# A minibinder against a helix and strand of a Terriglobia methyltransferase

A surface made of small alanines, a proline, a phenylalanine ring and a few branched side chains, bordered by a histidine and acidic residues, poses a mixed chemical problem. A binder has to cover nonpolar groups of very different sizes while accommodating the polar ones beside them. Here that surface belonged to a type 12 methyltransferase from Terriglobia, and the binder was a helical protein of 81 residues. All structures and effects on binding described below came from computation rather than experiment.

Target sequence: MSRDLTPSPLLVQVADLLPPGRALDLACGTGRNARYLAALGWQVTAVDSDPFAIAALHAASPSVDVRIADLERHEFAIEPAAYDLICDFYYLQRDLFPEIRNGIRPGGLFAGTILLTGSYALESGELRTLFAGWKILYYSESPDPSHLRPSASILARHA

Starting binder sequence: SMPGRLLSVFPQMTPAAKARFRALFREFARGDPRTRAGRDAFVQRLLRELPDYFRPGGLHEQIVRALAEKYAERVRRAAAQ

Backbone model:
């Protein structure tokens, strides 16, 4: 069972930008981010295909709306304009981004970090272009201090 | 083990219920876990024999169905090596 329950640092910044509303945590794992958001009062839906991760998250945070779904098989549909915040940390699925963009309400945020190296990686600059036309509140392509792997991080607001 | 790992997050199950779950999983694993019929039969046994823990359409049924599919993937991968 994973012991890393520290939320992504980028999500700490979200608390200064939006009051709690509806959040979606994609590929949530054992729910370090979902648990953090729920503790702050967000209504969280959390999606992962791993039954062990979902069972652990449900036991720890019963208020989180957990869903077992394989995003690569399109077993979860992101409802249009349903979320104030969508999170995607360390999970790359390029064909999901149109649904992500459509799922975030005007004034809502996308927060995410995706690797720039390895088998499932974005190219330099690509994450920024996936949110072209949005207000970019934060963008960096620095190694994540806690993981020391090249990654792109973004915080973007739907205009 | 997969069943032991899952049962560690169901603290509400009695030791007798956990033992029954393990027995049913072993029976499923000895059968044909790669078929949908084999996985469905496992889930139906859980619903019938452990109804306090597994409700039709409930989250716990969804979890054990995902577990059975994960096990089937491991068996397929092992057969391909």
């Amino acid at each position: 069972m994973s012991r890393d329950l520290t939320p992504s640092p980028l999500l700490v910044q979200v608390a200064d930008l939006l009051p709690p509303g509806r959040a979606l945590d994609l590929a949530c794992g054992t729910g370090r981010n979902a648990r953090y958001l729920a503790a702050l009062g967000w209504q969280v839906t959390a999606v992962d295909s791993d039954p062990f991760a979902i069972a652990a998250l449900h036991a720890a945070s019963p208020s989180v709306d957990v869903r077992i779904a394989d995003l690569e098989r399109h077993e979860f549909a992101i409802e249009p304009a349903a979320y104030d915040l969508i999170c995607d940390f360390y999970y790359l699925q390029r064909d999901l981004f149109p649904e992500i963009r459509n799922g975030i309400r005007p004034g809502g945020l996308f927060a995410g970090t995706i690797l720039l190296t390895g088998s499932y990686a974005l190219e330099s600059g690509e994450l920024r272009t996936l949110f072209a036309g949005w207000k970019i509140l934060y963008y960096s392509e620095s190694p994540d201090p806690s993981h020391l792997r090249p990654s792109a991080s973004i915080l973007a607001r739907h205009a | 083990s997969m069943p032991g790992r899952l049962l560690s997050v169901f603290p509400q199950m009695t030791p007798a219920a956990k033992a029954r779950f393990r027995a049913l999983f072993r029976e499923f694993a000895r059968g044909d876990p790669r078929t949908r019929a084999g996985r469905d039969a496992f889930v139906q046994r859980l619903l019938r024999e452990l109804p306090d823990y597994f409700r039709p359409g409930g989250l716990h049924e969804q979890i054990v169905r995902a577990l059975a599919e994960k096990y089937a993937e491991r068996v397929r991968r092992a057969a391909a090596q």

In the starting model, M2, R5 and L6 of binder helix 1 gathered around target F52, and binder V9 lay against target A55 and A56. Binder helix 4 contributed L59, I63, A66, L67 and K70, which ran along the target helix from H58 to P51 and reached target strand residues V66 and I68. Each variant was made by editing the running best, initially this starting binder.

## Target F52 and the surrounding helix

The first variant combined R5I in helix 1 with K70L in helix 4 and was expected to reduce affinity sharply. Binder R5 had rested on target F52, and binder K70 on target P51 and F52, but the edited binder could not be placed reliably. Arginine and lysine can lay long carbon chains against a ring while keeping their charges in water. Shorter, branched replacements may have lacked that reach, although neither edit could be blamed individually.

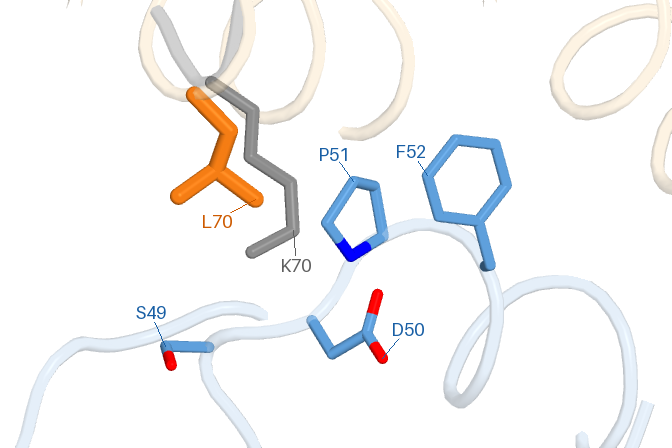
Binder K70L is shown near target D50, P51 and F52, with the variant laid onto the earlier design's pose, the old side chain in gray, the new one in orange and target residues in blue. The close-ups each come from a single predicted structure, whose polar contacts are dashed; the description keeps to bonds found in a majority of the models.

V9N, in helix 1, brought a large expected gain in affinity and became the running best. The asparagine lay against target A55 and A56, as the valine had, while binder I63 gained contact with target I54. A small polar amide may have suited this spot better than a branched hydrocarbon, or allowed the helices to settle differently. No new hydrogen bond appeared, and the contacts explained the size of the gain only in part.

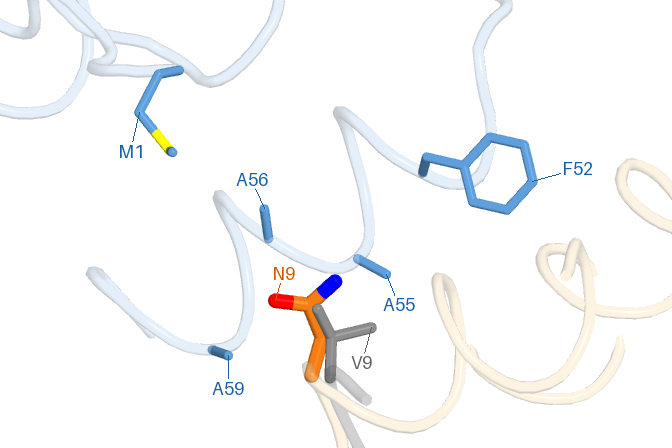
Binder V9N is shown with target F52, A55, A56 and A59.

Pairing L59R with K70Y, both in helix 4, was expected to reduce affinity greatly. Binder L59 had covered target H58 and V66, while binder K70 met target P51 and F52 at the other end of the site. The variant had no dependable binding arrangement. A charge beside the target valine or a rigid ring in place of the lysine could each have been responsible.

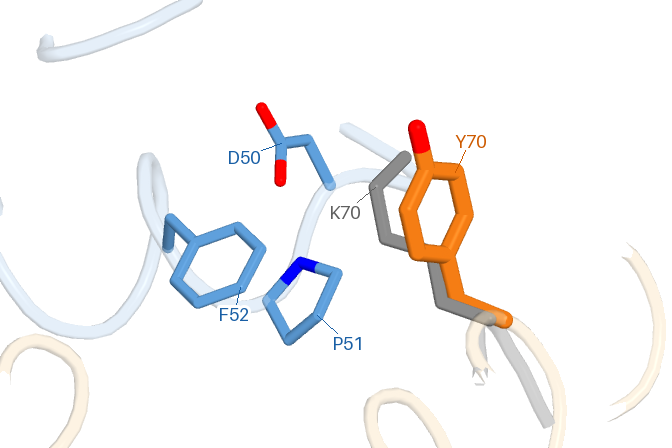
Binder K70Y is shown near target D50, P51 and F52, with the variant superimposed on the earlier design's pose.

With M2F in helix 1 and A66W in helix 4, expected affinity fell steeply. Binder M2 had touched target F52, and the small binder A66 had sat against target P51 and I68. The aromatic replacements may have crowded these sites, but the modelled complex was too uncertain to show how.

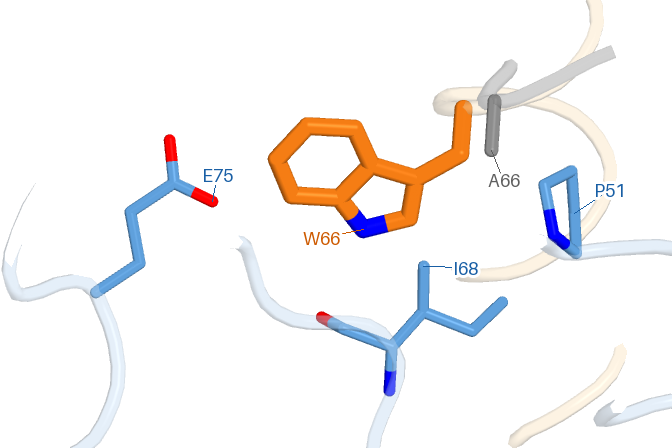
Binder A66W is shown with target P51, I68 and E75.

## The target helix around A55 and H58

The variant carrying N9T and Q62N was expected to reduce affinity. Binder T9 kept contact with target A55 but lost A56, whereas binder residue 62, in helix 4, only grazed target I68 before and after. The lost alanine contact offered a plausible cause, though the edits were not separated.

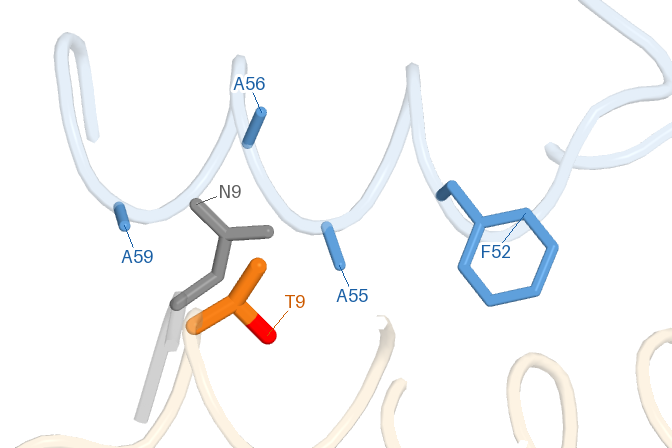
Binder N9T is shown with target F52, A55, A56 and A59.

N9Q alone also lowered expected affinity. Glutamine retained both the amide and the contacts with target A55 and A56, so the contacts did not explain the loss. Its extra methylene may have positioned the amide less favorably, suggesting that length mattered as well as polarity.

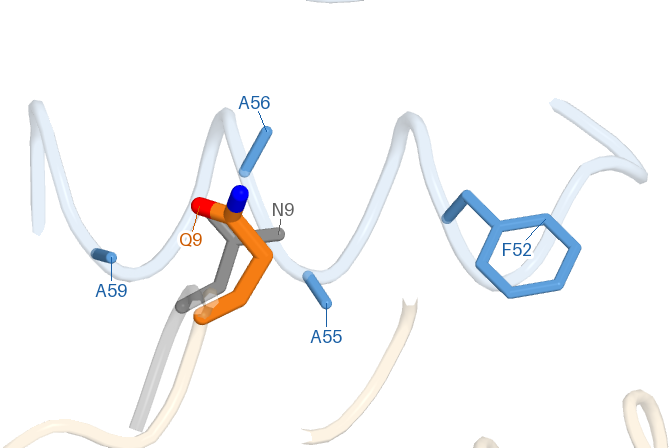
Binder N9Q is shown beside target F52, A55, A56 and A59.

H60N and I63M, both in helix 4, were together expected to reduce affinity substantially. Binder H60 had only brushed target H58, but binder I63 had occupied a central position against target I54, A55 and I68. No trustworthy placement emerged for the variant. Flexible methionine may have filled this nonpolar patch less well than isoleucine, although H60N could also have contributed.

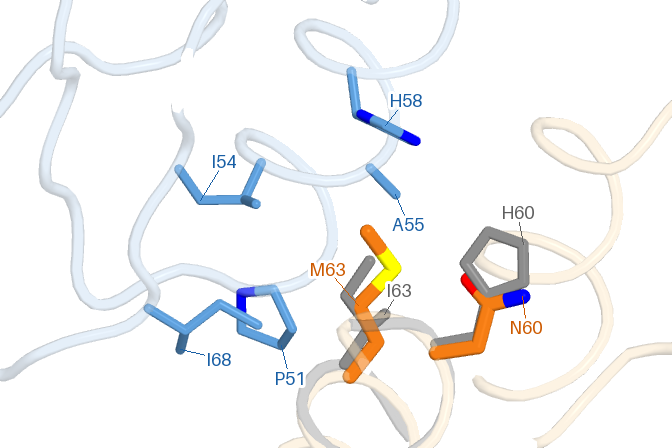
Binder I63M and H60N are shown with target I54, A55, H58 and I68.

R5M with L59D produced a large drop in expected affinity. The contacts of binder R5 with target F52, and of binder L59 with target H58 and V66, gave way to an uncertain complex. Methionine preserves much of arginine's nonpolar length, whereas aspartate is short and costly to remove from water. L59D was therefore the likelier cause, on chemical grounds alone.

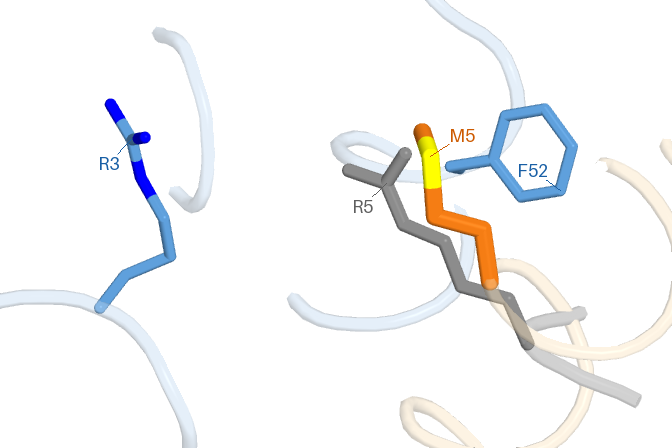
Binder R5M is shown with target R3 and F52.

## Binder helix 4 across the target helix and strand

G4D and A66R together were expected to enhance affinity, and both joined V9N in the running best. Binder residue 4, in helix 1, made no persistent target contact in either form. Binder R66 kept the alanine's contacts with target P51 and I68 and added a salt bridge to target E75, despite approaching the positive charge of target R73. Binder I63 also gained contact with target P51. The salt bridge was the most evident explanation, although an indirect effect of G4D remained possible.

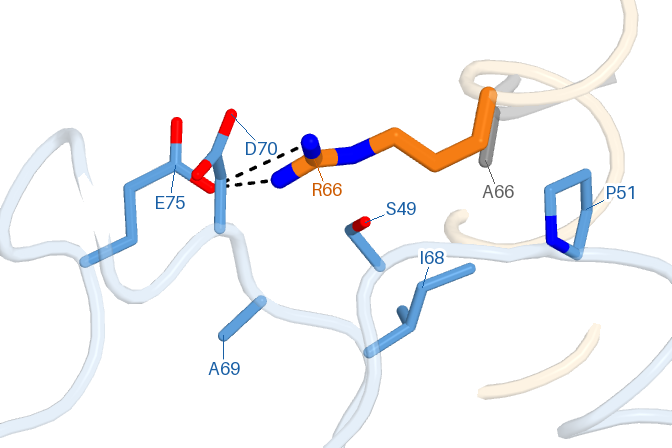
Binder A66R is shown with target P51, I68, D70 and E75.

Introducing tyrosines through L59Y and R66Y was expected to reduce affinity severely. The edits replaced the leucine lying on target H58 and V66 and removed the charge that paired with target E75. The binder's position became unreliable, leaving the contribution of each ring unresolved.

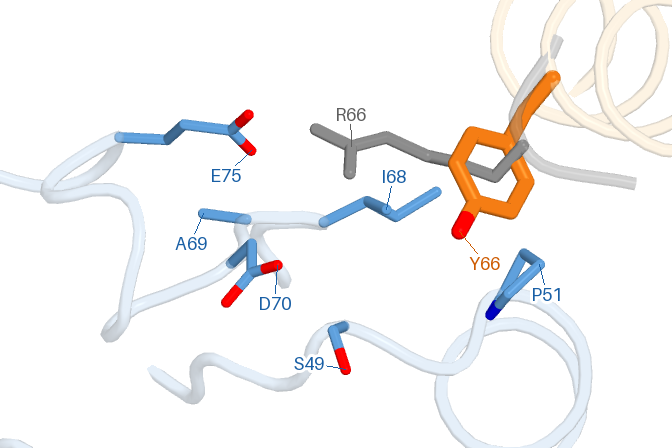
Binder R66Y is shown with target S49, P51, I68 and E75.

L59Y by itself caused a large expected loss of affinity as well. Even with binder R66 retained, exchanging the leucine against target H58 and V66 left no convincing complex. Together with the variants containing arginine or aspartate here, this suggested a preference for a moderately sized aliphatic side chain.

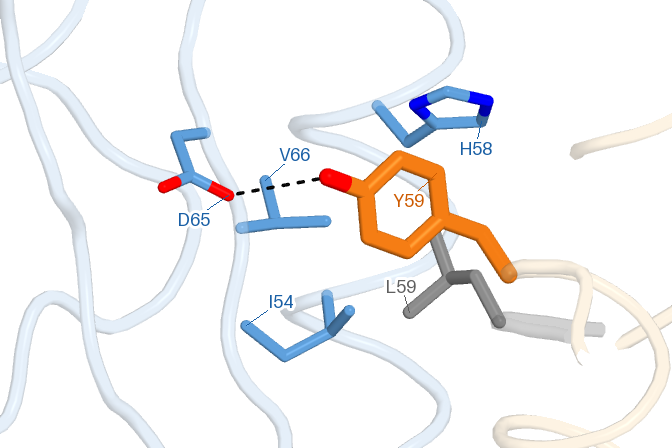
Binder L59Y is shown with target I54, H58, D65 and V66.

The combination of H60Y and L67F raised expected affinity, and both edits were carried into the running best. Where the binder histidine had scarcely reached target H58, Y60 lay against it and formed a hydrogen bond. Binder F67 kept the leucine's contact with target F52 and extended to target P51, while binder K70 gained contact with target D50. Aromatic faces pair well with histidine, proline and phenylalanine rings, so either edit or both could have supplied the benefit.

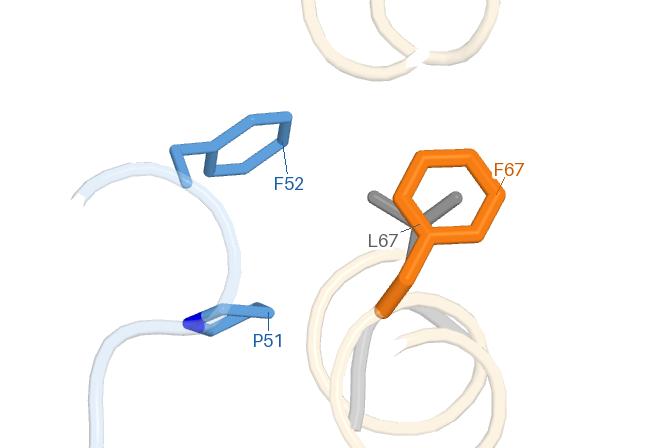
Binder L67F is shown with target P51 and F52.

## The target surface around P51, F52 and E75

R5F, in helix 1, was expected to reduce affinity. Both side chains contacted target F52, so no lost partner accounted for the result. A rigid ring may have fitted beside the target phenylalanine less comfortably than a flexible chain.

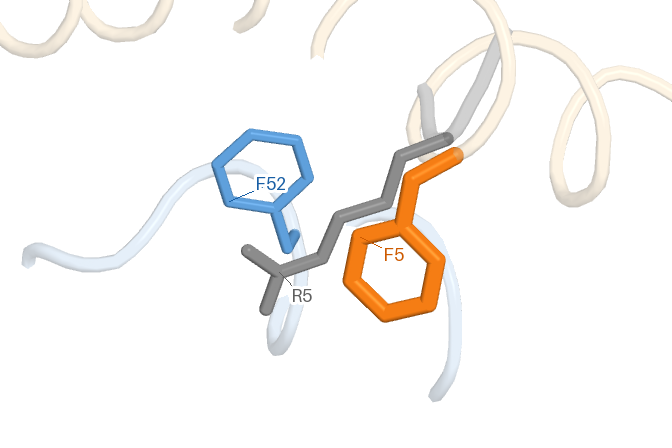
Binder R5F is shown with target F52.

The reversions N9V and R66A were expected to reduce affinity by a wide margin. Binder V9 still met target A55 and A56, and binder A66 still met target P51 and I68, but the salt bridge to target E75 disappeared. Binder I63 shifted from target I54 to I68, and binder Q62 and K70 lost their respective contacts with target I68 and D50. The loss agreed with the earlier gains at these positions, without showing how much each reversion cost.

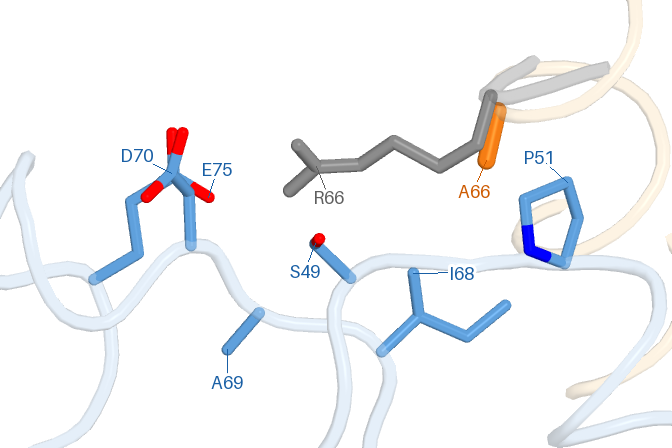
Binder R66A is shown with target P51, I68, D70 and E75.

Shortening helix 1 side chains through M2S and R5A lowered expected affinity. Binder A5 still touched target F52, but binder S2 hardly reached the ring that methionine had covered. Binder K70 also lost contact with target D50. Thinner coverage of the target phenylalanine was a reasonable explanation for the combined effect.

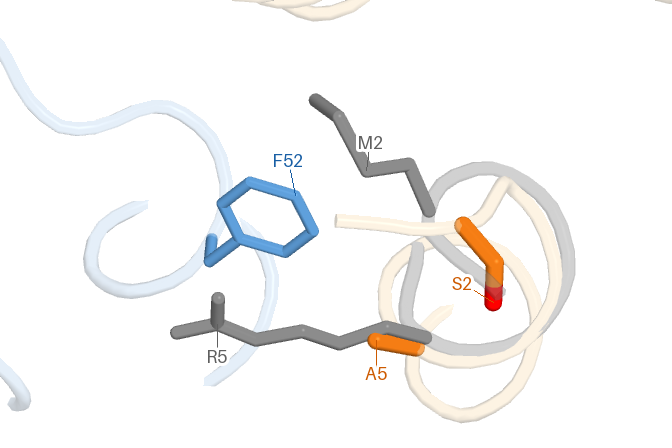
Binder R5A and M2S are shown with target F52.

R5L with Q81R left expected affinity essentially unchanged, and neither edit was retained. Binder L5 contacted target F52 as the arginine had, while the binder's terminal residue 81 had no lasting target contact in either form. Unless the edits offset each other, nonpolar contact at binder position 5 appeared sufficient without a positive charge.

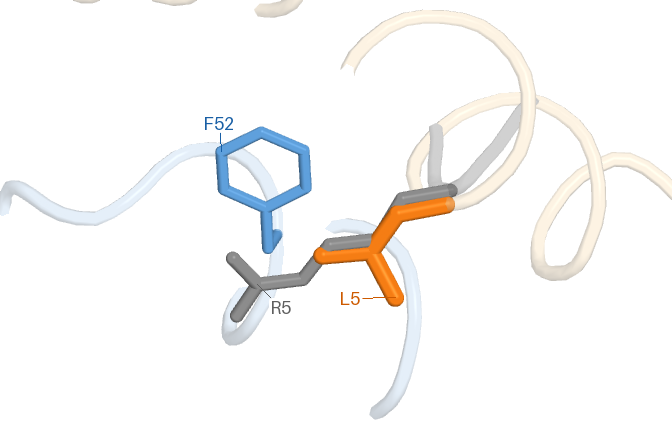
Binder R5L is shown with target F52.

For R66L, in helix 4, the expected reduction in affinity was large. The arginine had combined contact with target P51 and I68 with a salt bridge to target E75, whereas the leucine variant could not be positioned with confidence. Leucine offered nonpolar surface but neither the reach nor the charge of arginine, which probably accounted for the loss.

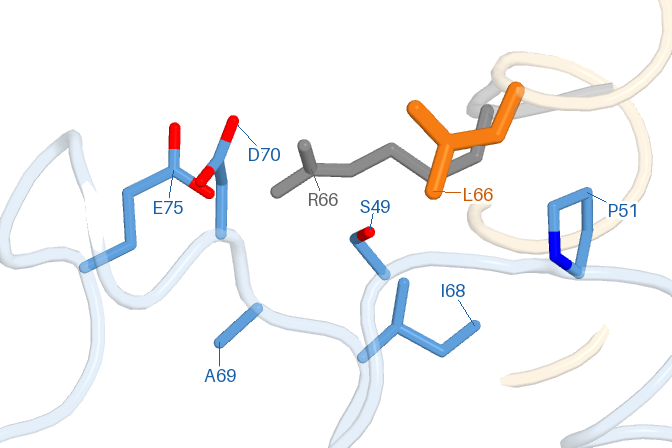
Binder R66L is shown with target P51, I68, D70 and E75.

R66Y alone was likewise expected to reduce affinity greatly. The tyrosine lay against target S49, P51, I68 and A69 and formed a hydrogen bond to target E75 in place of the salt bridge. Broader contact and a neutral hydrogen bond apparently could not substitute for the charge pair.

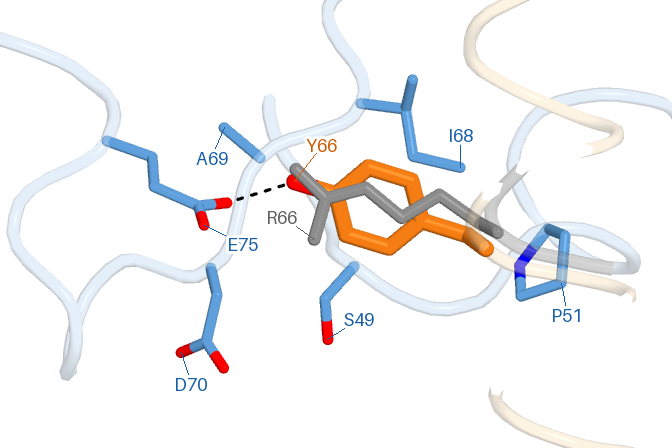
Binder R66Y is shown with target S49, P51, I68, A69 and E75.

## The interface as a whole

The best design overall carried G4D, V9N, H60Y, A66R and L67F. Its interface was modelled with confidence, and its expected affinity was far greater than that of the starting binder.

Final binder sequence: SMPDRLLSNFPQMTPAAKARFRALFREFARGDPRTRAGRDAFVQRLLRELPDYFRPGGLYEQIVRRFAEKYAERVRRAAAQ

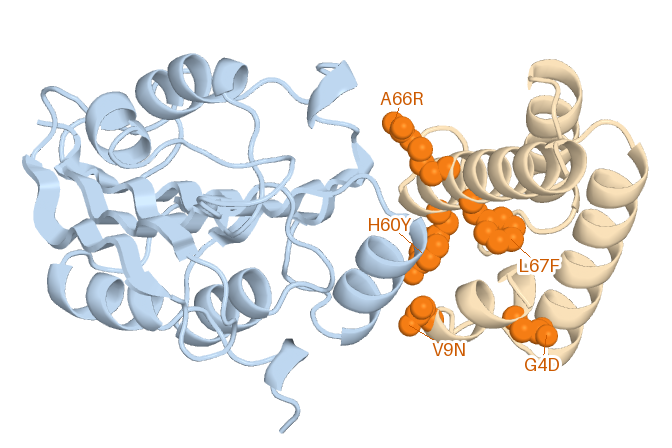
The whole final complex is shown with the target in pale blue, the binder in pale orange and the side chains that differ from the start as orange spheres.

The predictions favored a largely nonpolar face on binder helix 4, with leucine at 59 against target H58 and V66 and isoleucine at 63 against target I54 and A55. At binder position 66 they favored arginine, which could cross target P51 and I68 and pair with E75. Binder Y60, hydrogen bonded to target H58, and binder F67, against target P51 and F52, were favored as a pair. Binder M2, R5, L6 and K70 completed the cover around target F52, with leucine apparently tolerated at position 5. Opposite target A55 and A56, asparagine was the preferred residue of those tried at binder position 9.

The predictions argued most directly against tyrosine at binder position 59, leucine or tyrosine at 66, phenylalanine at 5, and valine or glutamine at 9. Evidence from paired edits also discouraged charge at binder position 59, methionine at 63, replacement of K70, and very short side chains at 2 and 5.